Mutational series of a minibinder against hydrogenase 1 maturation protease

The target was hydrogenase 1 maturation protease from Methanomicrobiales.

Target sequence: MQMNRICIIGCGNPLMGNDGAGLLVMRLLERRCPGVDCIDGGAGGFGLIPLMEEYDKVVIVDAMVGVGDHIGDVLVFETPPSRTLPACALHDIGIGEAVTIARELGYVGEVVTVGIEVGEIQAFSREVDPAVEEGIRVAREHILRILREWTHETGSKT

Starting binder sequence: PSEEDKKEINKMTDKEKEELYEEAEKFLGADGKQFVELLEEFKEFYRKLTSGKRILVREYELQRLKKQNKKLKKEYKEKTGEDPK

Folding the sequences together gives this model.
Amino acid sequence: MQMNRICIIGCGNPLMGNDGAGLLVMRLLERRCPGVDCIDGGAGGFGLIPLMEEYDKVVIVDAMVGVGDHIGDVLVFETPPSRTLPACALHDIGIGEAVTIARELGYVGEVVTVGIEVGEIQAFSREVDPAVEEGIRVAREHILRILREWTHETGSKT
Amino acid sequence: PSEEDKKEINKMTDKEKEELYEEAEKFLGADGKQFVELLEEFKEFYRKLTSGKRILVREYELQRLKKQNKKLKKEYKEKTGEDPK
Repeated sequence: MQMNRICIIGCGNPLMGNDGAGLLVMRLLERRCPGVDCIDGGAGGFGLIPLMEEYDKVVIVDAMVGVGDHIGDVLVFETPPSRTLPACALHDIGIGEAVTIARELGYVGEVVTVGIEVGEIQAFSREVDPAVEEGIRVAREHILRILREWTHETGSKT
Repeated sequence: PSEEDKKEINKMTDKEKEELYEEAEKFLGADGKQFVELLEEFKEFYRKLTSGKRILVREYELQRLKKQNKKLKKEYKEKTGEDPK
């Protein structure tokens, strides 16, 4: 029976208002999910690839622009958005591009991306819009559901 | 890490590890514009890494991210006078 390692990678900068949404979601799940590692992925980019390779199942959570109809909308992607969707992540190099590169380099794990629509970037704010705060709560619930499905699928959680 | 990975890592000198980290830093420190410019070079770099060296790059990235987090917390406290939530 193959060991099933699971992590949540939260991306973003908490000093940049809504840009910190992905990291905030991850922080809400820290210490609440035994057997699941929580990793601060920073701005993403090439660094995501070595982080992902230790895990069989990965959730990446990040703020995104242009993926939802309204600020605070939460979207779950089994195929992460590509760089042909410019600024899908506010500060990020494109989670879809990083996952694509990881696949080309031999990564075979399961990746789910959870995006929170944040609209226009408010780079100077430390406050998070109420709609994004609700999106953070919704994203947390989606991730908990995903984790339950993944841990039920393996039959064990260690 | 596998037993082979552990053996490889243990045989590497500190100088060899430092050279690996310096090379990795070019990519790990890239911003969005540099990311596009460095895509093919990163693939060449990373594809050539053994499993053990990939583990070292991962540990280096984790250390880099911890340092960045400490820096952000200091900046937050300097600007707000409060610890981060």

All structures and effects on binding came from computational prediction, and none was measured.

Step 1 placed L28S/G32V on the binder: predicted binding fell sharply relative to the starting design. In helix 2, L28 had only grazed target F46 and G47, while G32 in helix 3 had grazed target I93. The variant could not be positioned reliably on the target. Losing a leucine or crowding a glycine site may have disturbed the binder's own packing, but these slight contacts did not explain the result.

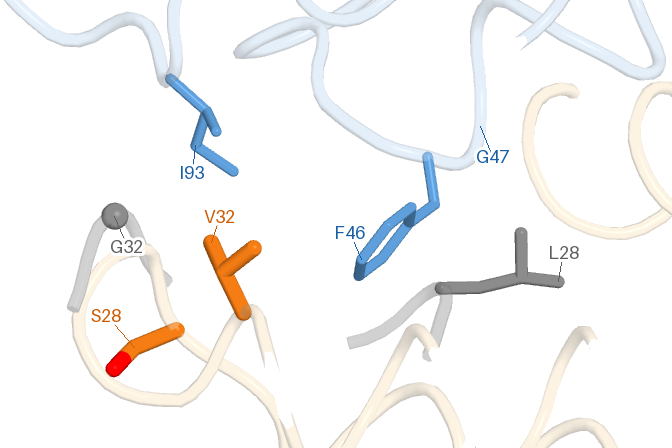
Binder mutations L28S/G32V overlaid on the earlier pose near target F46, G47 and I93, with old side chains gray, new ones orange and target residues blue. Dashes in these pictures mark polar contacts in a single prediction; the text counts only contacts that most of the models share.

In step 2, the I55L/R58H variant was expected to bind far more weakly than the running best, still the starting design. In helix 4, R58 had lain against target P50, L51 and E54 and hydrogen-bonded to Y55, whereas binder I55 had only brushed target E54. No dependable binding mode emerged, perhaps because the shorter histidine could not match arginine's reach.

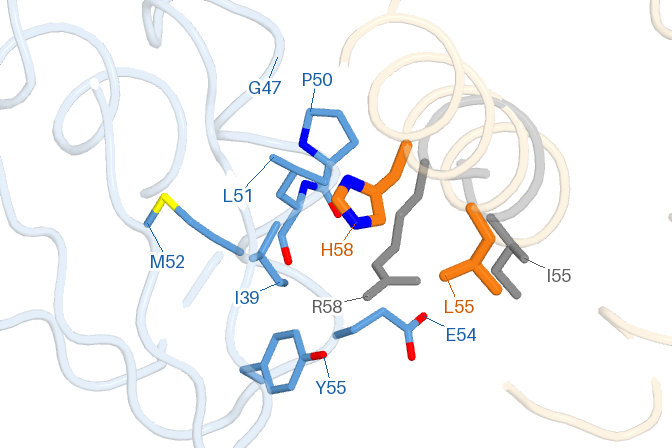
I55L/R58H overlaid on the earlier pose, with target P50, L51, E54 and Y55.

Step 3 concerned F35L/T80K. The pair severely hurt predicted binding and left the binder's placement uncertain. F35 in helix 3 had covered target G45, F46, I93, E97 and I101, while binder T80 had no persistent partner. Loss of the broad aromatic ring from this largely nonpolar patch was the likelier cause.

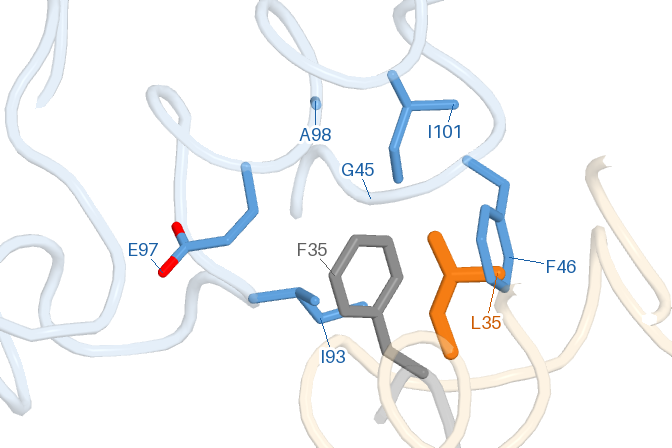
F35L overlaid on the earlier pose, with target G45, F46, I93, E97 and I101.

Step 4 introduced L39W/Y76W: modelled binding dropped far below the running best. L39 in helix 3 had rested on target F46 and I101, and Y76 in helix 4 on target L15 and R126. Tryptophan may have been too bulky at either site, although the complex was too uncertain to show this.

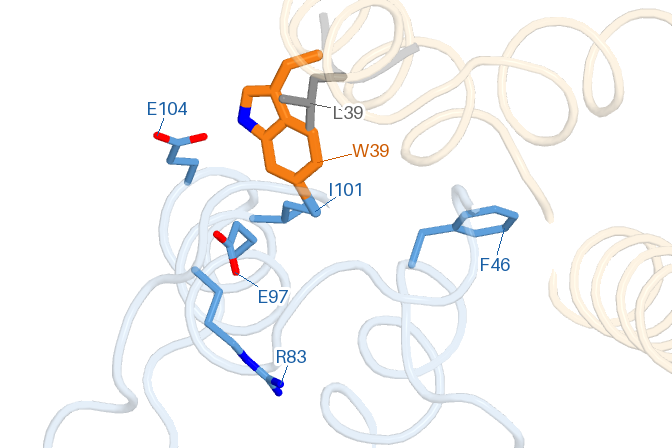
L39W with target F46, E97 and I101.

The L38H/R47P variant of step 5 was predicted to bind more weakly than the running best. Both helix 3 positions kept their target partners, F46 and L105 respectively, but binder K43 no longer lay against target I101. Proline may have distorted the helix, and polar histidine may have suited the target's phenyl ring less well than leucine.

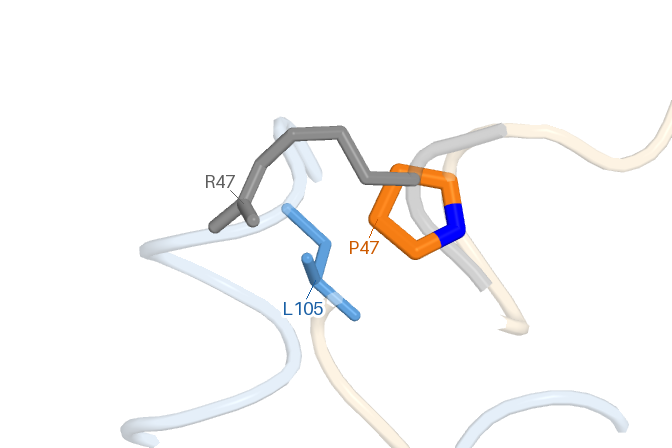
R47P with target L105.

Step 6 turned to F27W/F35A, which hurt computed binding. In helix 2, W27 still met target F46. Binder A35 retained target F46 and I93 but lost G45, E97 and I101, and binder loop residue A30 also lost target F46. The reduced coverage again suggested a need for a large side chain at position 35, although neither mutation was tested alone.

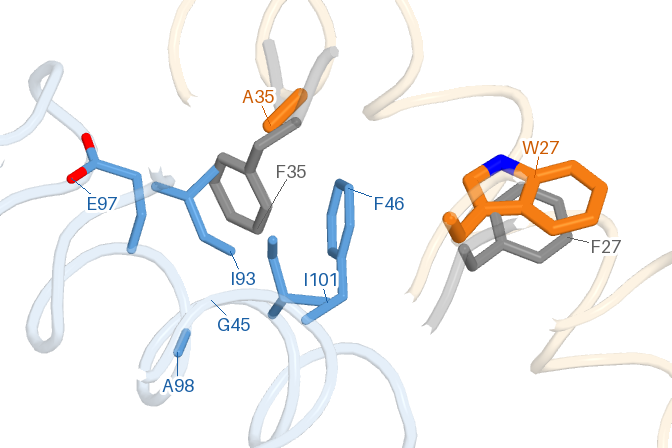
F27W/F35A with target G45, F46, I93, E97 and I101.

Step 7 put L39W/Y76D on the binder: predicted binding was far down on the running best. No reliable complex was obtained. Tryptophan may again have crowded the leucine's site on target F46 and I101. Aspartate, although opposite in charge to target R126, lacked the ring that had lain against that residue and target L15.

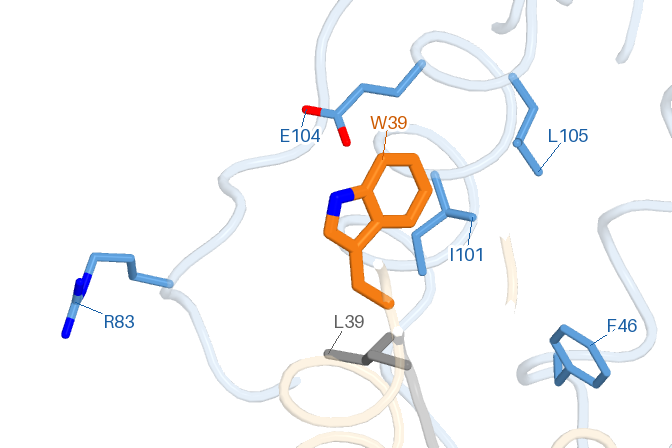
L39W with target F46, I101 and L105.

In step 8, the V36Y/L72N variant was expected to bind more tightly than the running best. V36 in helix 3 had made no lasting contact, whereas tyrosine reached target E97 and hydrogen-bonded to the backbone of target R83. In helix 4, L72 had leaned on target L15, but asparagine only skimmed N13 and L15. The tyrosine's added reach therefore seemed the likelier source of the gain. Both mutations were carried forward.

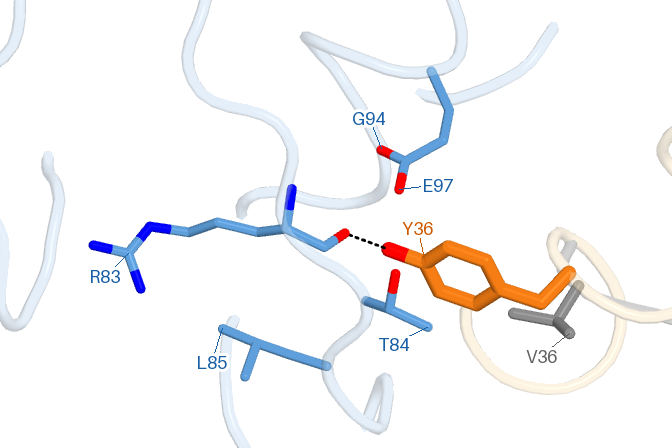
V36Y with target R83 and E97.

Step 9 examined F42Y/K73Y. It greatly impaired predicted binding relative to the new running best. In helix 3, Y42 kept the phenylalanine's contacts with target F46, I49 and I101, and binder position 73 still only grazed target L15. Binder K85 lost its contact with target R126. Burying a hydroxyl in a nonpolar patch may have been costly, but the contacts alone did not explain so large a drop.

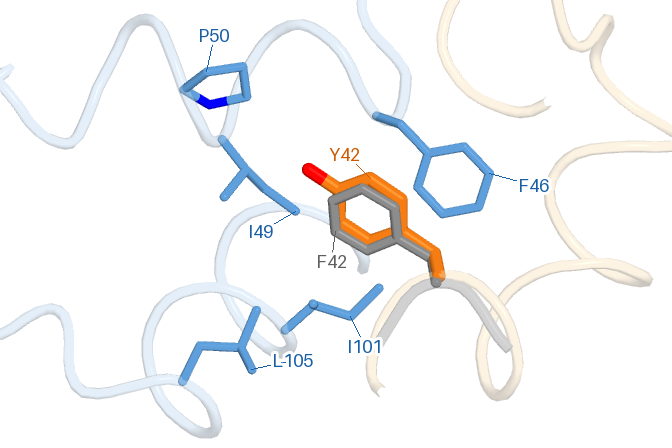
F42Y with target F46, I49 and I101.

Step 10 introduced L39Q/Y76F: computed binding fell far below the running best, and the variant had no well-defined placement. Glutamine put a polar amide where leucine had met target F46 and I101. Phenylalanine removed the hydroxyl from a ring that had contacted target L15, F124 and R126. Because binder positions 39 and 76 always changed together, their effects could not be separated.

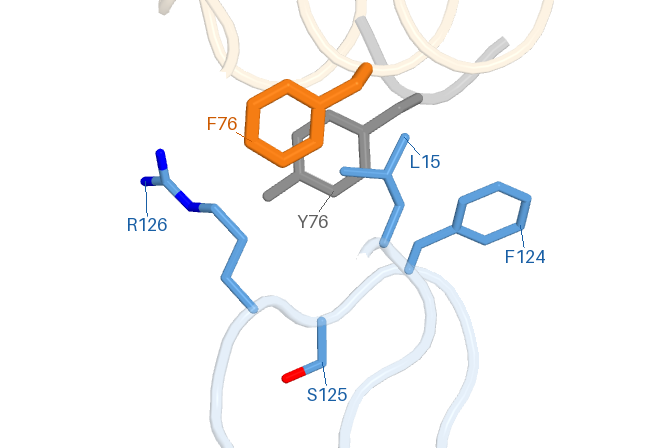
Y76F overlaid on the earlier pose, with target L15, F124 and R126.

The L38K/L62K variant of step 11 was expected to bind about as tightly as the running best, and was not retained. The lysines preserved the leucines' contacts with target F46 and L51, presumably through their aliphatic stems, and K62 in helix 4 added a salt bridge to target E54. Losses elsewhere may have offset this, as binder V57, N69 and K85 parted from target P50, D40 and R126, respectively.

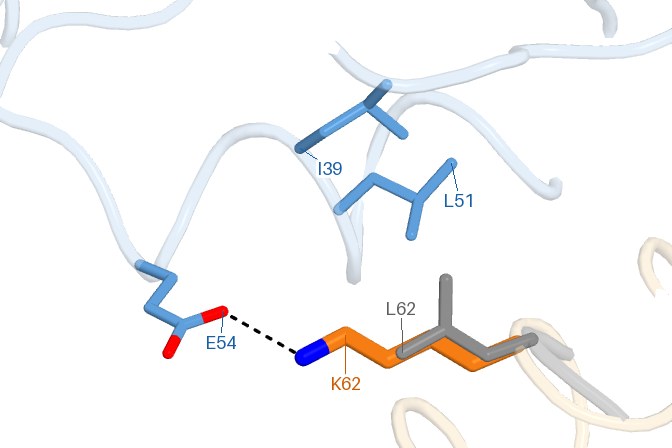
L62K with target L51 and E54.

Step 12 concerned E61Q/L65I, both in helix 4. The pair helped predicted binding. Q61 stayed against target G47 and L51, while I65 extended the leucine's contact with target G41 to D40 and G42. Binder K73 also settled against target L15, and binder Y76 gained target S125. The branched isoleucine may have fitted the glycine-rich loop better, and removing a negative charge may have suited this acidic neighborhood. The variant became the running best.

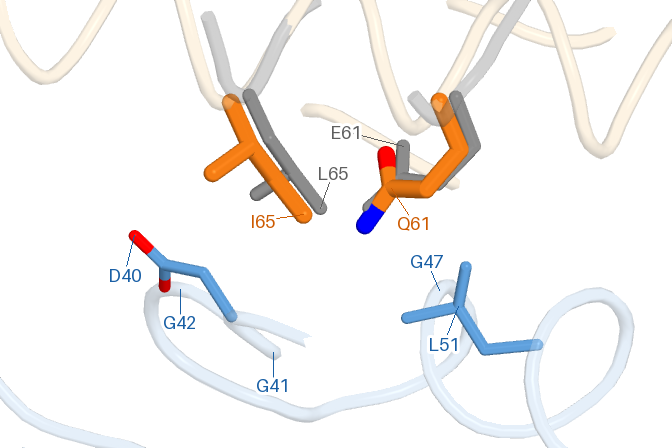
E61Q/L65I with target D40, G41, G42, G47 and L51.

Step 13 placed R58Y/N72Y on the binder: modelled binding declined from the running best. Y58 kept the arginine's contacts with target P50 and E54, adding L51 and a hydrogen bond to Y55. Binder Y72 rested on target N13, which asparagine had only skimmed. These added contacts did not account for the decline.

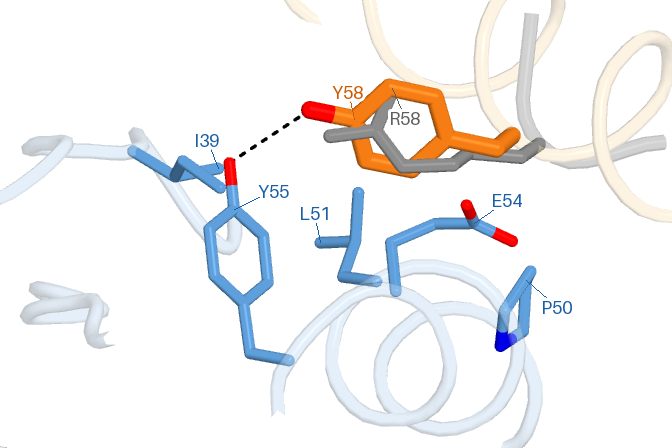
R58Y with target P50, L51, E54 and Y55.

In step 14, the E22K/R47K variant was predicted to bind about as tightly as the running best, which stayed unchanged. Position 22 in helix 2 had no stable target contact before or after. Binder K47 only brushed target L105, suggesting that the arginine's closer packing there contributed little.

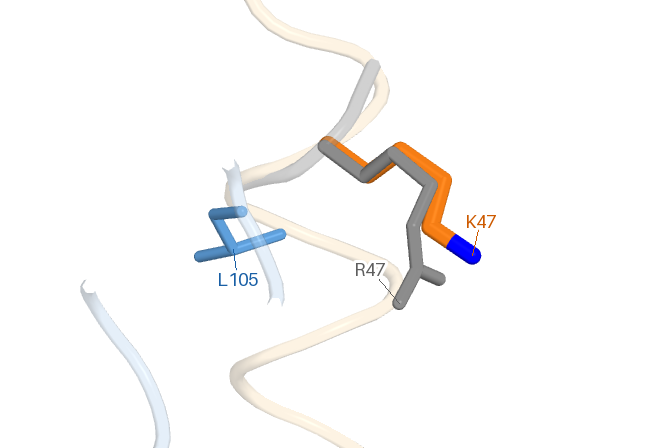
R47K with target L105.

Step 15 turned to I55G/E75Q in helix 4. The pair left computed binding essentially unchanged and was not kept. Glycine gave up a marginal contact with target E54, Q75 lay against target F124 as glutamate had, and binder N72 gained contact with target N13. Neither the side chain at 55 nor the charge at 75 appeared important.

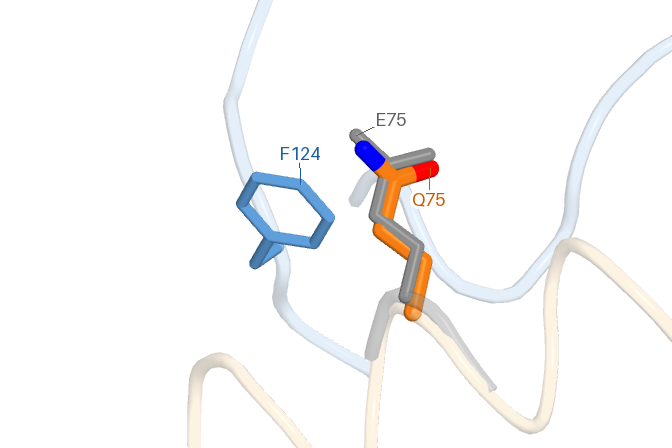
E75Q with target F124.

The best design overall was that of step 12, carrying V36Y/E61Q/L65I/L72N. It had a confidently modelled interface and was predicted to bind far better than the starting design.

Final binder sequence: PSEEDKKEINKMTDKEKEELYEEAEKFLGADGKQFYELLEEFKEFYRKLTSGKRILVREYQLQRIKKQNKKNKKEYKEKTGEDPK

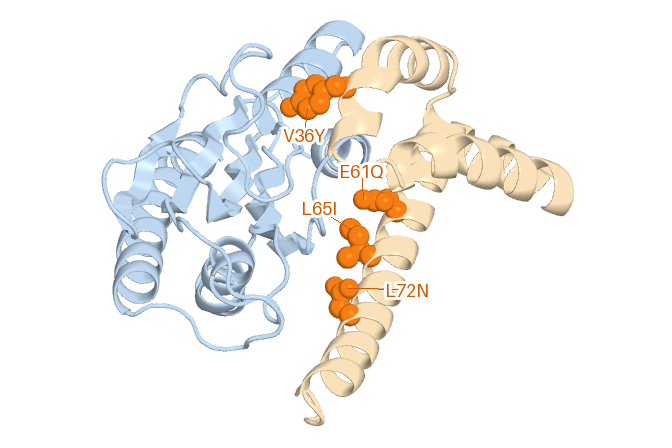
The final complex, with the target pale blue, the binder pale orange and the V36Y/E61Q/L65I/L72N side chains as orange spheres.

Overall, the predictions favored a nonpolar helix 3 face, with binder F35, L39 and F42 covering the target patch around F46 and I101, and Y36 reaching target E97. At the rim, binder K43 and R54 formed salt bridges with target E104 and E53, respectively, and binder Y46 hydrogen-bonded to target E53, although these positions were never varied. Along helix 4, the favored combination was arginine at 58 against target P50 and E54, neutral glutamine at 61, isoleucine at 65 against target D40 to G42, and tyrosine at 76 against target L15 and F124 to R126.

The predictions tolerated lysine at binder positions 22, 38, 47 and 62, glycine at 55 and glutamine at 75. They disfavored variants with a smaller residue at 35, tryptophan or glutamine at 39 together with replacement of Y76, a hydroxyl at 42, proline at 47, a ring at 58, or L28S/G32V. Because every step changed two residues, each single-position preference remained an inference.